The surface that this binder covered was an exposed strand edge, with helices close by, on subunit E of an archaeal A-type ATP synthase. The binder was a minibinder of 74 residues. Every structure and binding outcome here came from computation, and none was measured.

The target: MGLEEVKEEILSKAKREGDLIIKKMEAEAQKIIAEAEKRVKEIESKNHMDAERAAETLERKEIAKANFETKKRILQKKEDLIGAVFEKAASQIQKLPAEKNKAYFETLQGKASKQIGISTLYINQRDKNLAKDYKWLGTDISGGFIAETEDKSMRIDYSYDTFLDNVKNRNLSGIVNLVFK

The starting binder: MDYLEIDFEIFIDKNGRARLYARSSDGPAVYFFLNVSPDSPRMRELMERAIRIFREDAGSDRPPRPRIRVILLQ

The two are predicted to dock like this:
């Protein structure tokens, strides 16, 4: 029984115990790395899905915005076109032959005189000769008149501007159909 | 059925006094600058007068179809 045999047995046992500790530590380290890698993959997958949802939301918002802007543009063009047709009609009324303008003015004056006691006529100054039997004042109308009572309690508006506005309001869809056939 | 469309606008000032604007689809506009209560018999009389004016102007017996708006002036 040698002292050398006991010494080698002690050293061999210590080496085996050390090797087991190292293996255990290496296994634990690999578990930590594997868990970290799994967590990185989960984060990357979540970020990709979040980006996809954000892109879809933005796309829906841009499509809705484009649709609203398109509808707004169409409505604006229709409004502009109706305005242009009406301005052309108003221009043609200003070019009405003097004989027809006189006949219309006199017809309306006859109607108004049955409806109110006319004291003052508000007219376009070009029509002053048609209103010479009444006190008259110049105003910004295309033709016809606005009649007012002496006590200023009542006015009746037989202006061409009111007539055109009535036509516009009644025939809005008809004007659109004529233009957009 | 063909109606005589009439738009009434009642303008009420801060003192509760009203004036009447009436407009027909086919005819003139009429303004009454009387300071009256909006609920008074006088207001109804002015509306009836406006309806008569519009029916006489149109030369027809079409039934009136009134629409009323109230506008508060501040």
């Amino acid at each position: 029984m040698g002292l050398e045999e006991v010494k080698e047995e002690i050293l061999s046992k210590a080496k085996r115990e050390g090797d087991l500790i190292i293996k255990k530590m290496e296994a634990e380290a690999q578990k930590i790395i594997a868990e970290a890698e799994k967590r990185v993959k989960e984060i990357e997958s979540k970020n990709h899905m979040d980006a996809e949802r954000a892109a879809e939301t933005l796309e829906r918002k841009e499509i809705a915005k484009a649709n609203f802007e398109t509808k707004k543009r169409i409505l604006q063009k229709k409004e502009d076109l109706i305005g242009a047709v009406f301005e052309k009609a108003a221009s043609q009324i200003q070019k009405l032959p003097a004989e027809k303008n006189k006949a219309y003015f006199e017809t309306l004056q006859g109607k108004a005189s049955k409806q109110i006691g006319i004291s003052t006529l508000y007219i376009n100054q070009r029509d002053k000769n048609l209103a010479k039997d009444y006190k008259w004042l110049g105003t910004d109308i295309s033709g016809g008149f606005i009649a007012e009572t002496e006590d200023k309690s009542m006015r009746i508006d037989y202006s061409y501007d009111t007539f055109l506005d009535n036509v516009k309001n009644r025939n809005l869809s008809g004007i659109v159909n004529l233009v957009f056939k | 059925m063909d109606y005589l469309e009439i738009d009434f606008e009642i303008f009420i000032d801060k003192n509760g006094r009203a004036r009447l604007y009436a407009r027909s689809s086919d005819g003139p506009a009429v303004y009454f600058f009387l300071n009256v209560s909006p609920d008074s018999p006088r207001m109804r009389e002015l509306m009836e007068r406006a309806i008569r004016i519009f029916r006489e102007d149109a030369g027809s017996d079409r039934p009136p179809r009134p629409r009323i708006r109230v506008i508060l002036l501040q």

The binder's third strand paired with the target's backbone at Ser153, Arg155 and Asp157, and laid side chains on Met154, Ile156 and Tyr158. On one side, its first helix met the target's Lys111 and Gln115. On the other, its second strand and the following loop reached Asp165, Asn166 and Arg170. Each trial mutated the best design so far, which we will call the reference.

## Trial 1: F32V

Given F32V, the variant was expected to fall far short of the reference in binding. The binder's Phe32, on the pairing strand, had rested against the target's Met154. With valine, no reliable pose emerged. Aromatic rings sit well against methionine, and valine probably lacked the reach to stand in.

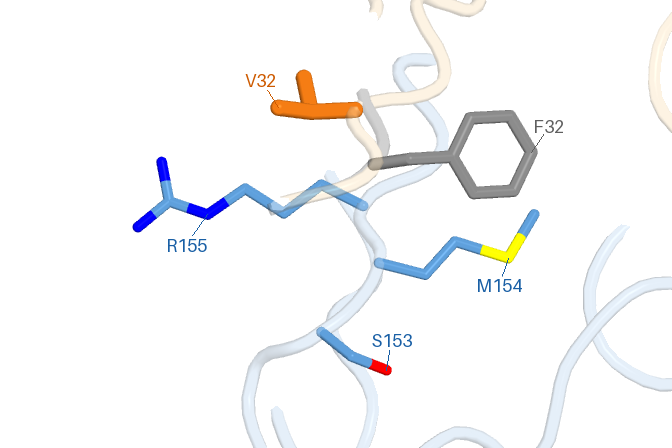
F32V is overlaid on the earlier pose near Ser153, Met154 and Arg155, with the old side chain gray, the new one orange and target residues blue. The close-ups each come from a single predicted structure, whose polar contacts are dashed; a bond that most other predictions lack is treated as absent in the text.

## Trial 2: V30Y

For V30Y, the prediction was much looser binding. The binder's Val30, on the same face of that strand, had nestled against the target's Met154 and Ile156. The tyrosine variant could not be placed with confidence, perhaps because the ring needed more room than the site offered.

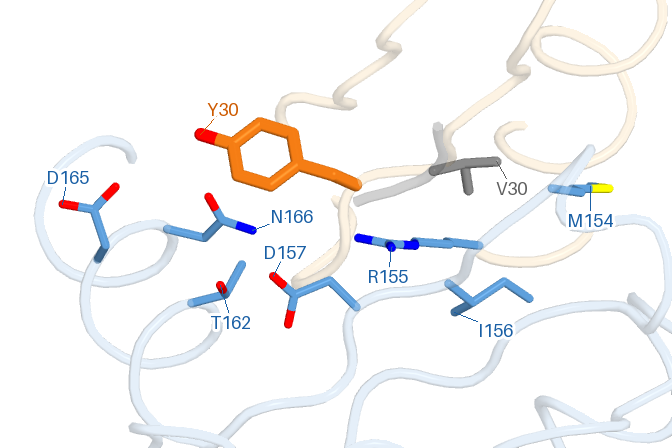
V30Y is shown with the target's Met154 to Asp157, Thr162, Asp165 and Asn166.

## Trial 3: E9D+P28M

With E9D+P28M, recognition of the target was predicted to deteriorate. The binder's Glu9, on its first strand, had no lasting target contact, while Pro28 lay against the target's Ile156 and Tyr158. The variant's pose was uncertain. Losing the compact, rigid proline was the natural suspect, but neither mutation was tested alone.

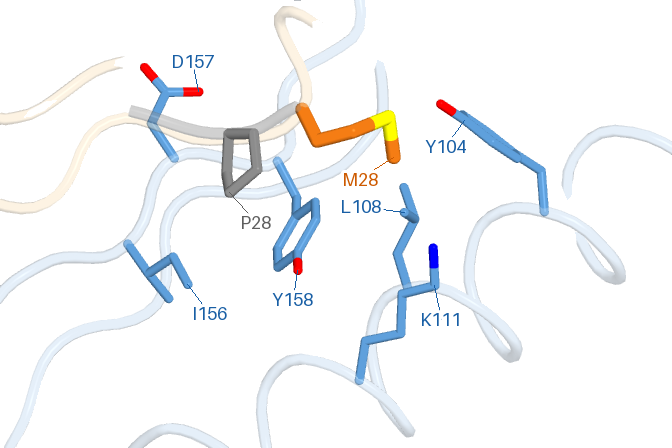
P28M is overlaid on the earlier pose near the target's Lys111, Ile156 and Tyr158.

## Trial 4: V30W

V30W was a large setback for predicted binding. Tryptophan replaced the binder's small valine beside the target's Met154 and Ile156, and left no dependable pose. As with tyrosine, crowding between the paired strands was a plausible cause.

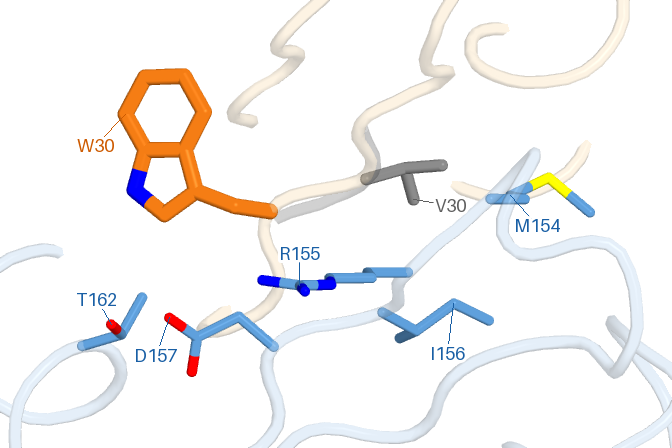
V30W appears beside the target's Met154 to Asp157 and Thr162.

## Trial 5: D57S

Judged against the reference, D57S diminished predicted binding. Asp57, on the binder's first helix, had made a salt bridge and a backbone hydrogen bond with the target's Lys111, and both hydrogen-bonded to and leaned on Tyr158. Serine kept only the hydrogen bond to Tyr158, suggesting that the negative charge mattered. The binder's Val30 also lost its packing on Ile156, as did Phe33 on Ser153.

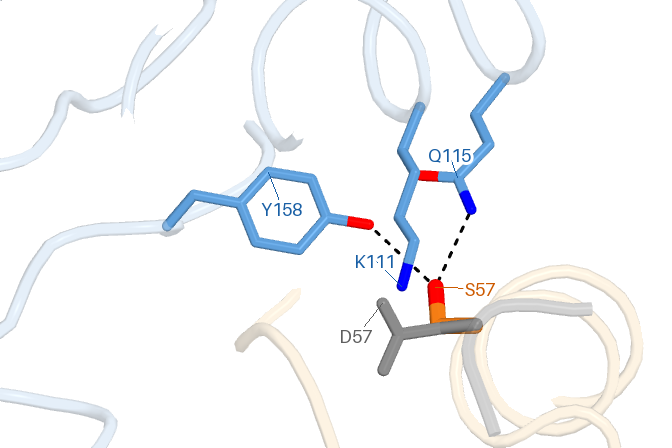
D57S is shown with the target's Lys111, Gln115 and Tyr158.

## Trial 6: F33Y

Variant F33Y behaved as an improved binder in the model. The binder's Phe33, just past the pairing strand, had shared a backbone hydrogen bond with the target's Ser153 and lain against Ser153 and Arg155. Tyrosine did the same. Its hydroxyl may have suited these polar neighbours, though no new contact accounted for the gain. This variant became the reference.

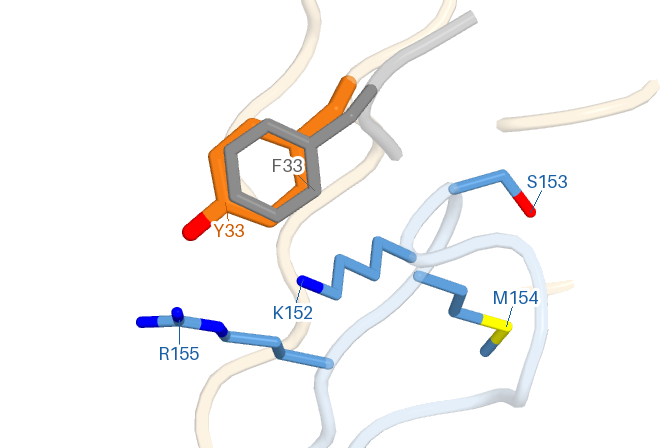
F33Y is shown beside the target's Lys152 to Arg155.

## Trial 7: S25A+A29K

Given S25A+A29K, the variant was expected to surpass the reference in binding. In the binder's loop, Ser25 had touched and hydrogen-bonded to the target's Arg170, whereas Ala25 made a backbone hydrogen bond to Asn166. On the pairing strand, Lys29 kept alanine's backbone link to Asp157, and its longer side chain reached Thr162.

Some packing disappeared, namely the binder's Arg23 on Asn166, Val30 on Met154 and Asp57 on Tyr158. Lysine's charge may have suited the acidic neighbourhood, but the credit could not be divided between the mutations. Both were carried forward.

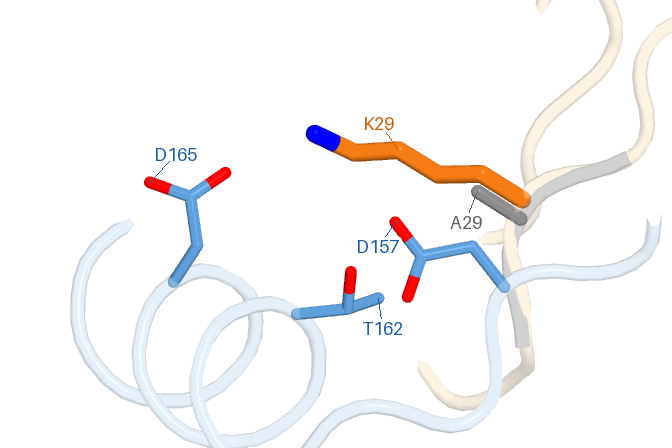
A29K is shown with the target's Asp157, Thr162 and Asp165.

## Trial 8: D13N

For D13N, the prediction was tighter binding. Neither aspartate nor asparagine, here on the binder's first strand, held a steady target contact, and Val30 lost its packing on the target's Ile156. The contacts therefore left the gain unexplained. Asn13 joined the reference.

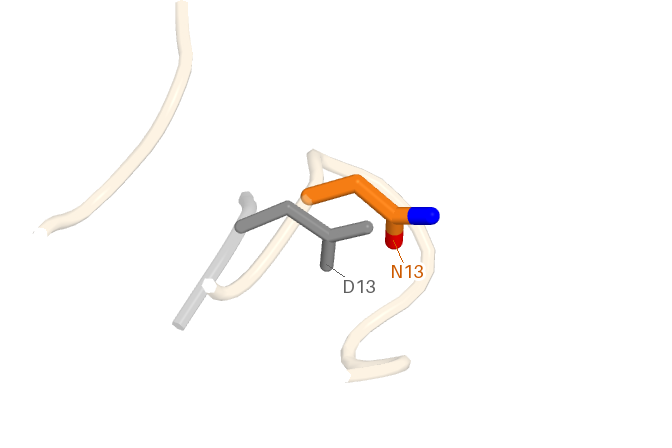
D13N is shown with no target residue close enough to draw.

## Trial 9: F32L

With F32L, recognition was predicted to deteriorate sharply. Leucine replaced the binder's ring against the target's Met154, and no trustworthy pose remained. Since leucine is hydrophobic and longer than valine, the site seemed to need more than a greasy side chain, perhaps the ring's broad, flat face.

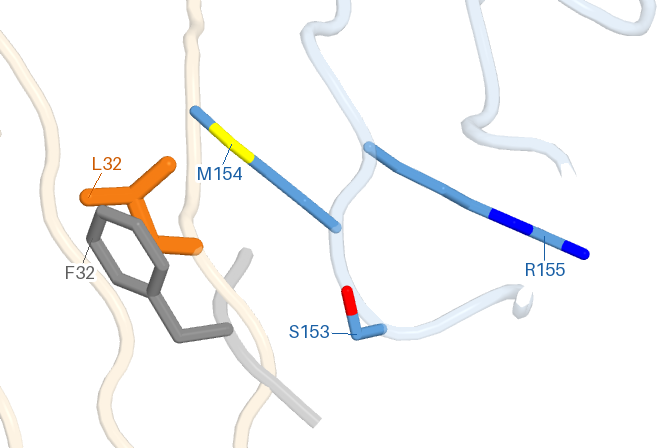
F32L is overlaid on the earlier pose near the target's Ser153, Met154 and Arg155.

## Trial 10: F32L+E56Q

F32L+E56Q was a major setback for predicted binding. The binder again lost its ring on the target's Met154, while helix residue Glu56, which had only grazed the target's Gln115, lost its charge. The pose was unresolved. F32L alone had been very damaging, so we learned only that E56Q did not rescue it.

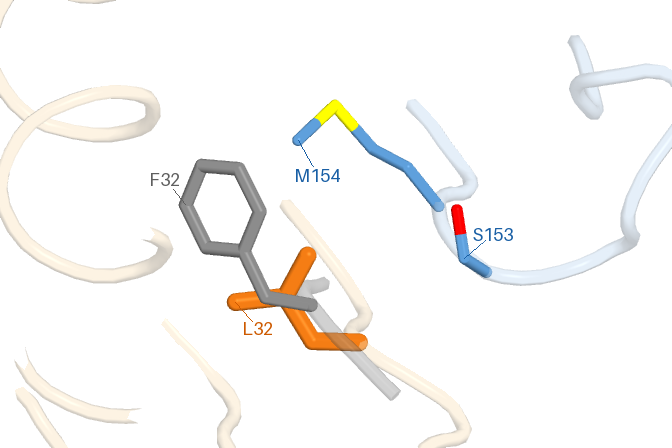
F32L, from the paired mutations, is shown with the target's Ser153 and Met154.

## Trial 11: V30T

Against the reference, V30T greatly diminished predicted binding. By then the binder's Val30 only brushed the target's Met154, Arg155 and Ile156, yet threonine gave no convincing pose. Threonine is about valine's size but trades a methyl for a hydroxyl. Taken with the aromatic variants, this suggested that the position needed to be both compact and nonpolar.

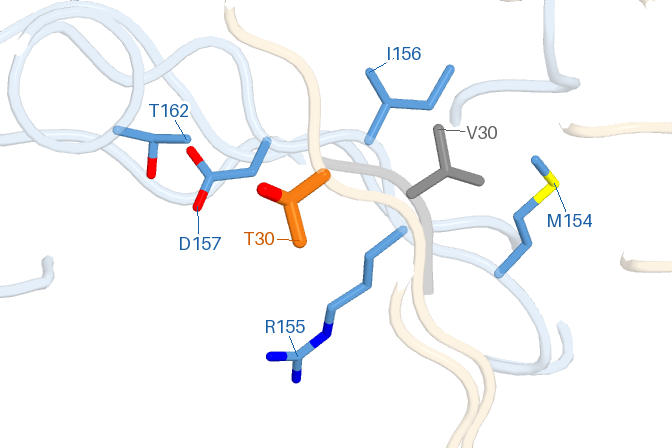
V30T appears with the target's Met154 to Asp157 and Thr162.

## Trial 12: L34P

Variant L34P behaved, in the model, much like the reference. The binder's loop residue Leu34 had touched the target's Ser153, and proline made no lasting contact. Meanwhile, the binder's Val30 regained packing on Ile156 and Ile53 lost it. The leucine contact appeared dispensable, but the reference was kept.

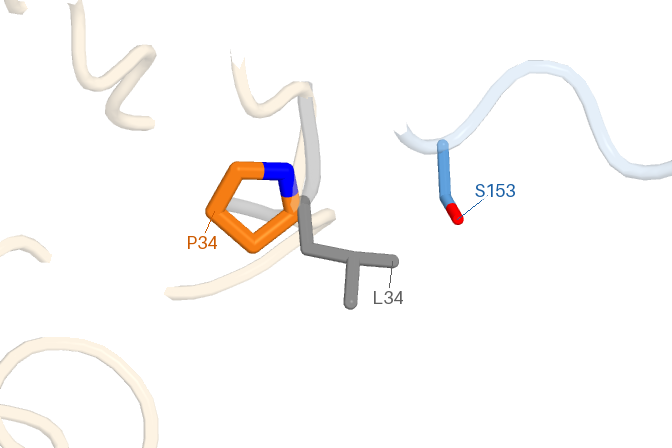
L34P is shown near the target's Ser153.

## Trial 13: P64V

Given P64V, the variant was expected to bind far more weakly than the reference. Neither residue, on the binder's fourth strand, made steady contact with the target, so the interface offered no explanation. Proline restricts the backbone and may have helped hold the binder's own shape.

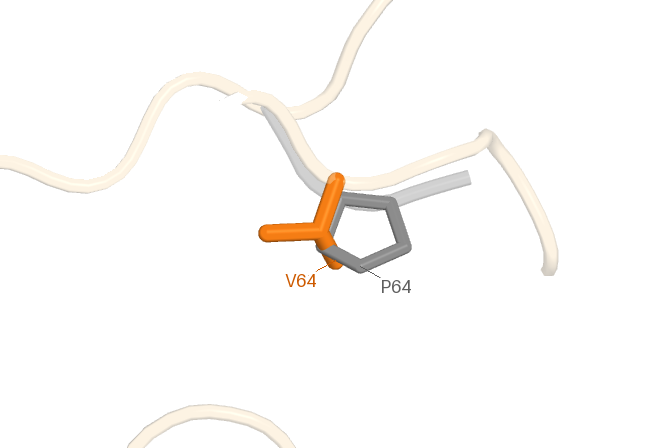
P64V is shown without target residues, as none lay close enough.

## Trial 14: F32Q

For F32Q, the prediction was much looser binding. Polar, flexible glutamine replaced the binder's ring on the target's Met154, and the complex had no reliable arrangement. Valine, leucine and glutamine all lacked an aromatic face, the simplest reading of their shared result.

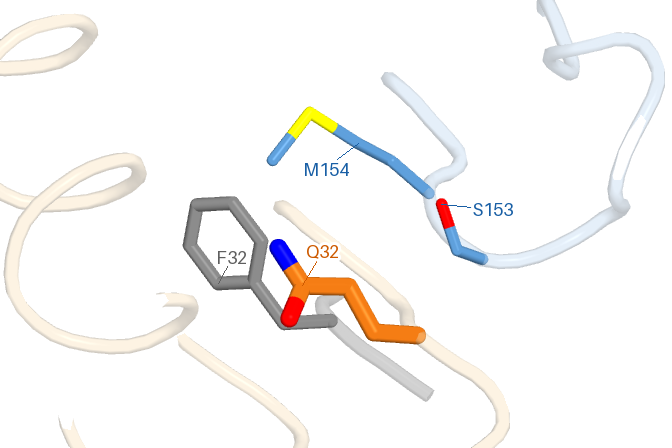
F32Q is shown with the target's Ser153 and Met154.

## Trial 15: S24V

With S24V, recognition was predicted to worsen. Serine and valine, on the binder's second strand, both merely skimmed the target's Asn166, but the neighbouring Arg23 lost its hydrogen bond to that residue. The branched side chain may have nudged this stretch out of position.

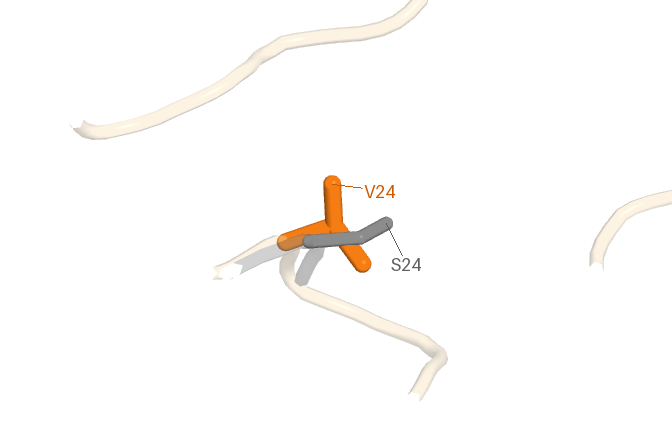
S24V is shown with no target residue near enough to include.

## Trial 16: D57A

D57A was a setback for predicted binding. The binder's Asp57 had engaged the target's Lys111 and Tyr158 through charge, hydrogen bonds and packing, and alanine kept none of this. Serine had also fallen short, which pointed to the carboxylate as the useful feature.

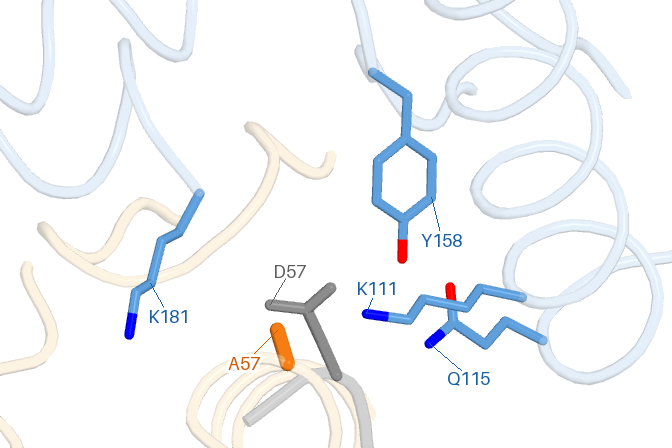
D57A is shown with the target's Lys111, Gln115 and Tyr158.

## The design and its target

The best design overall came from trial 8 and carried D13N+S25A+A29K+F33Y. It was predicted to bind far better than the starting binder, with a confidently modelled interface.

The final binder: MDYLEIDFEIFINKNGRARLYARSADGPKVYFYLNVSPDSPRMRELMERAIRIFREDAGSDRPPRPRIRVILLQ

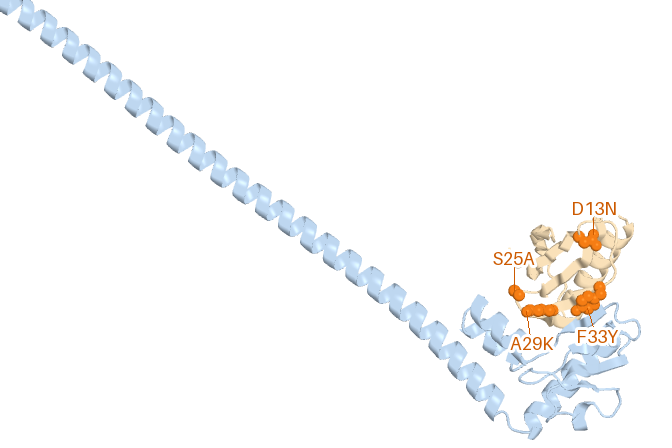
The final complex is shown with the target pale blue, the binder pale orange and the side chains changed from the start as orange spheres.

So what did this target want? The predictions favored a binder that paired with its exposed strand, through the backbones of binder residues 29, 31 and 33. They favored phenylalanine at 32 against the target's Met154, a compact, nonpolar valine at 30, and aspartate at 57 facing Lys111 and Tyr158. Tyrosine was preferred to phenylalanine at 33, and Ala25 with Lys29 helped as a pair.

Around that core, the binder's Pro28 covered Ile156 and Tyr158, while its Arg23 and Asp26 formed salt bridges with Asp165 and Arg170, though none of these was tested alone. The predictions argued against losing the ring at 32, adding bulk or polarity at 30, removing the acid at 57, or putting valine at 24. They also favored Asn13 and keeping Pro64, so even residues without steady target contacts deserved care.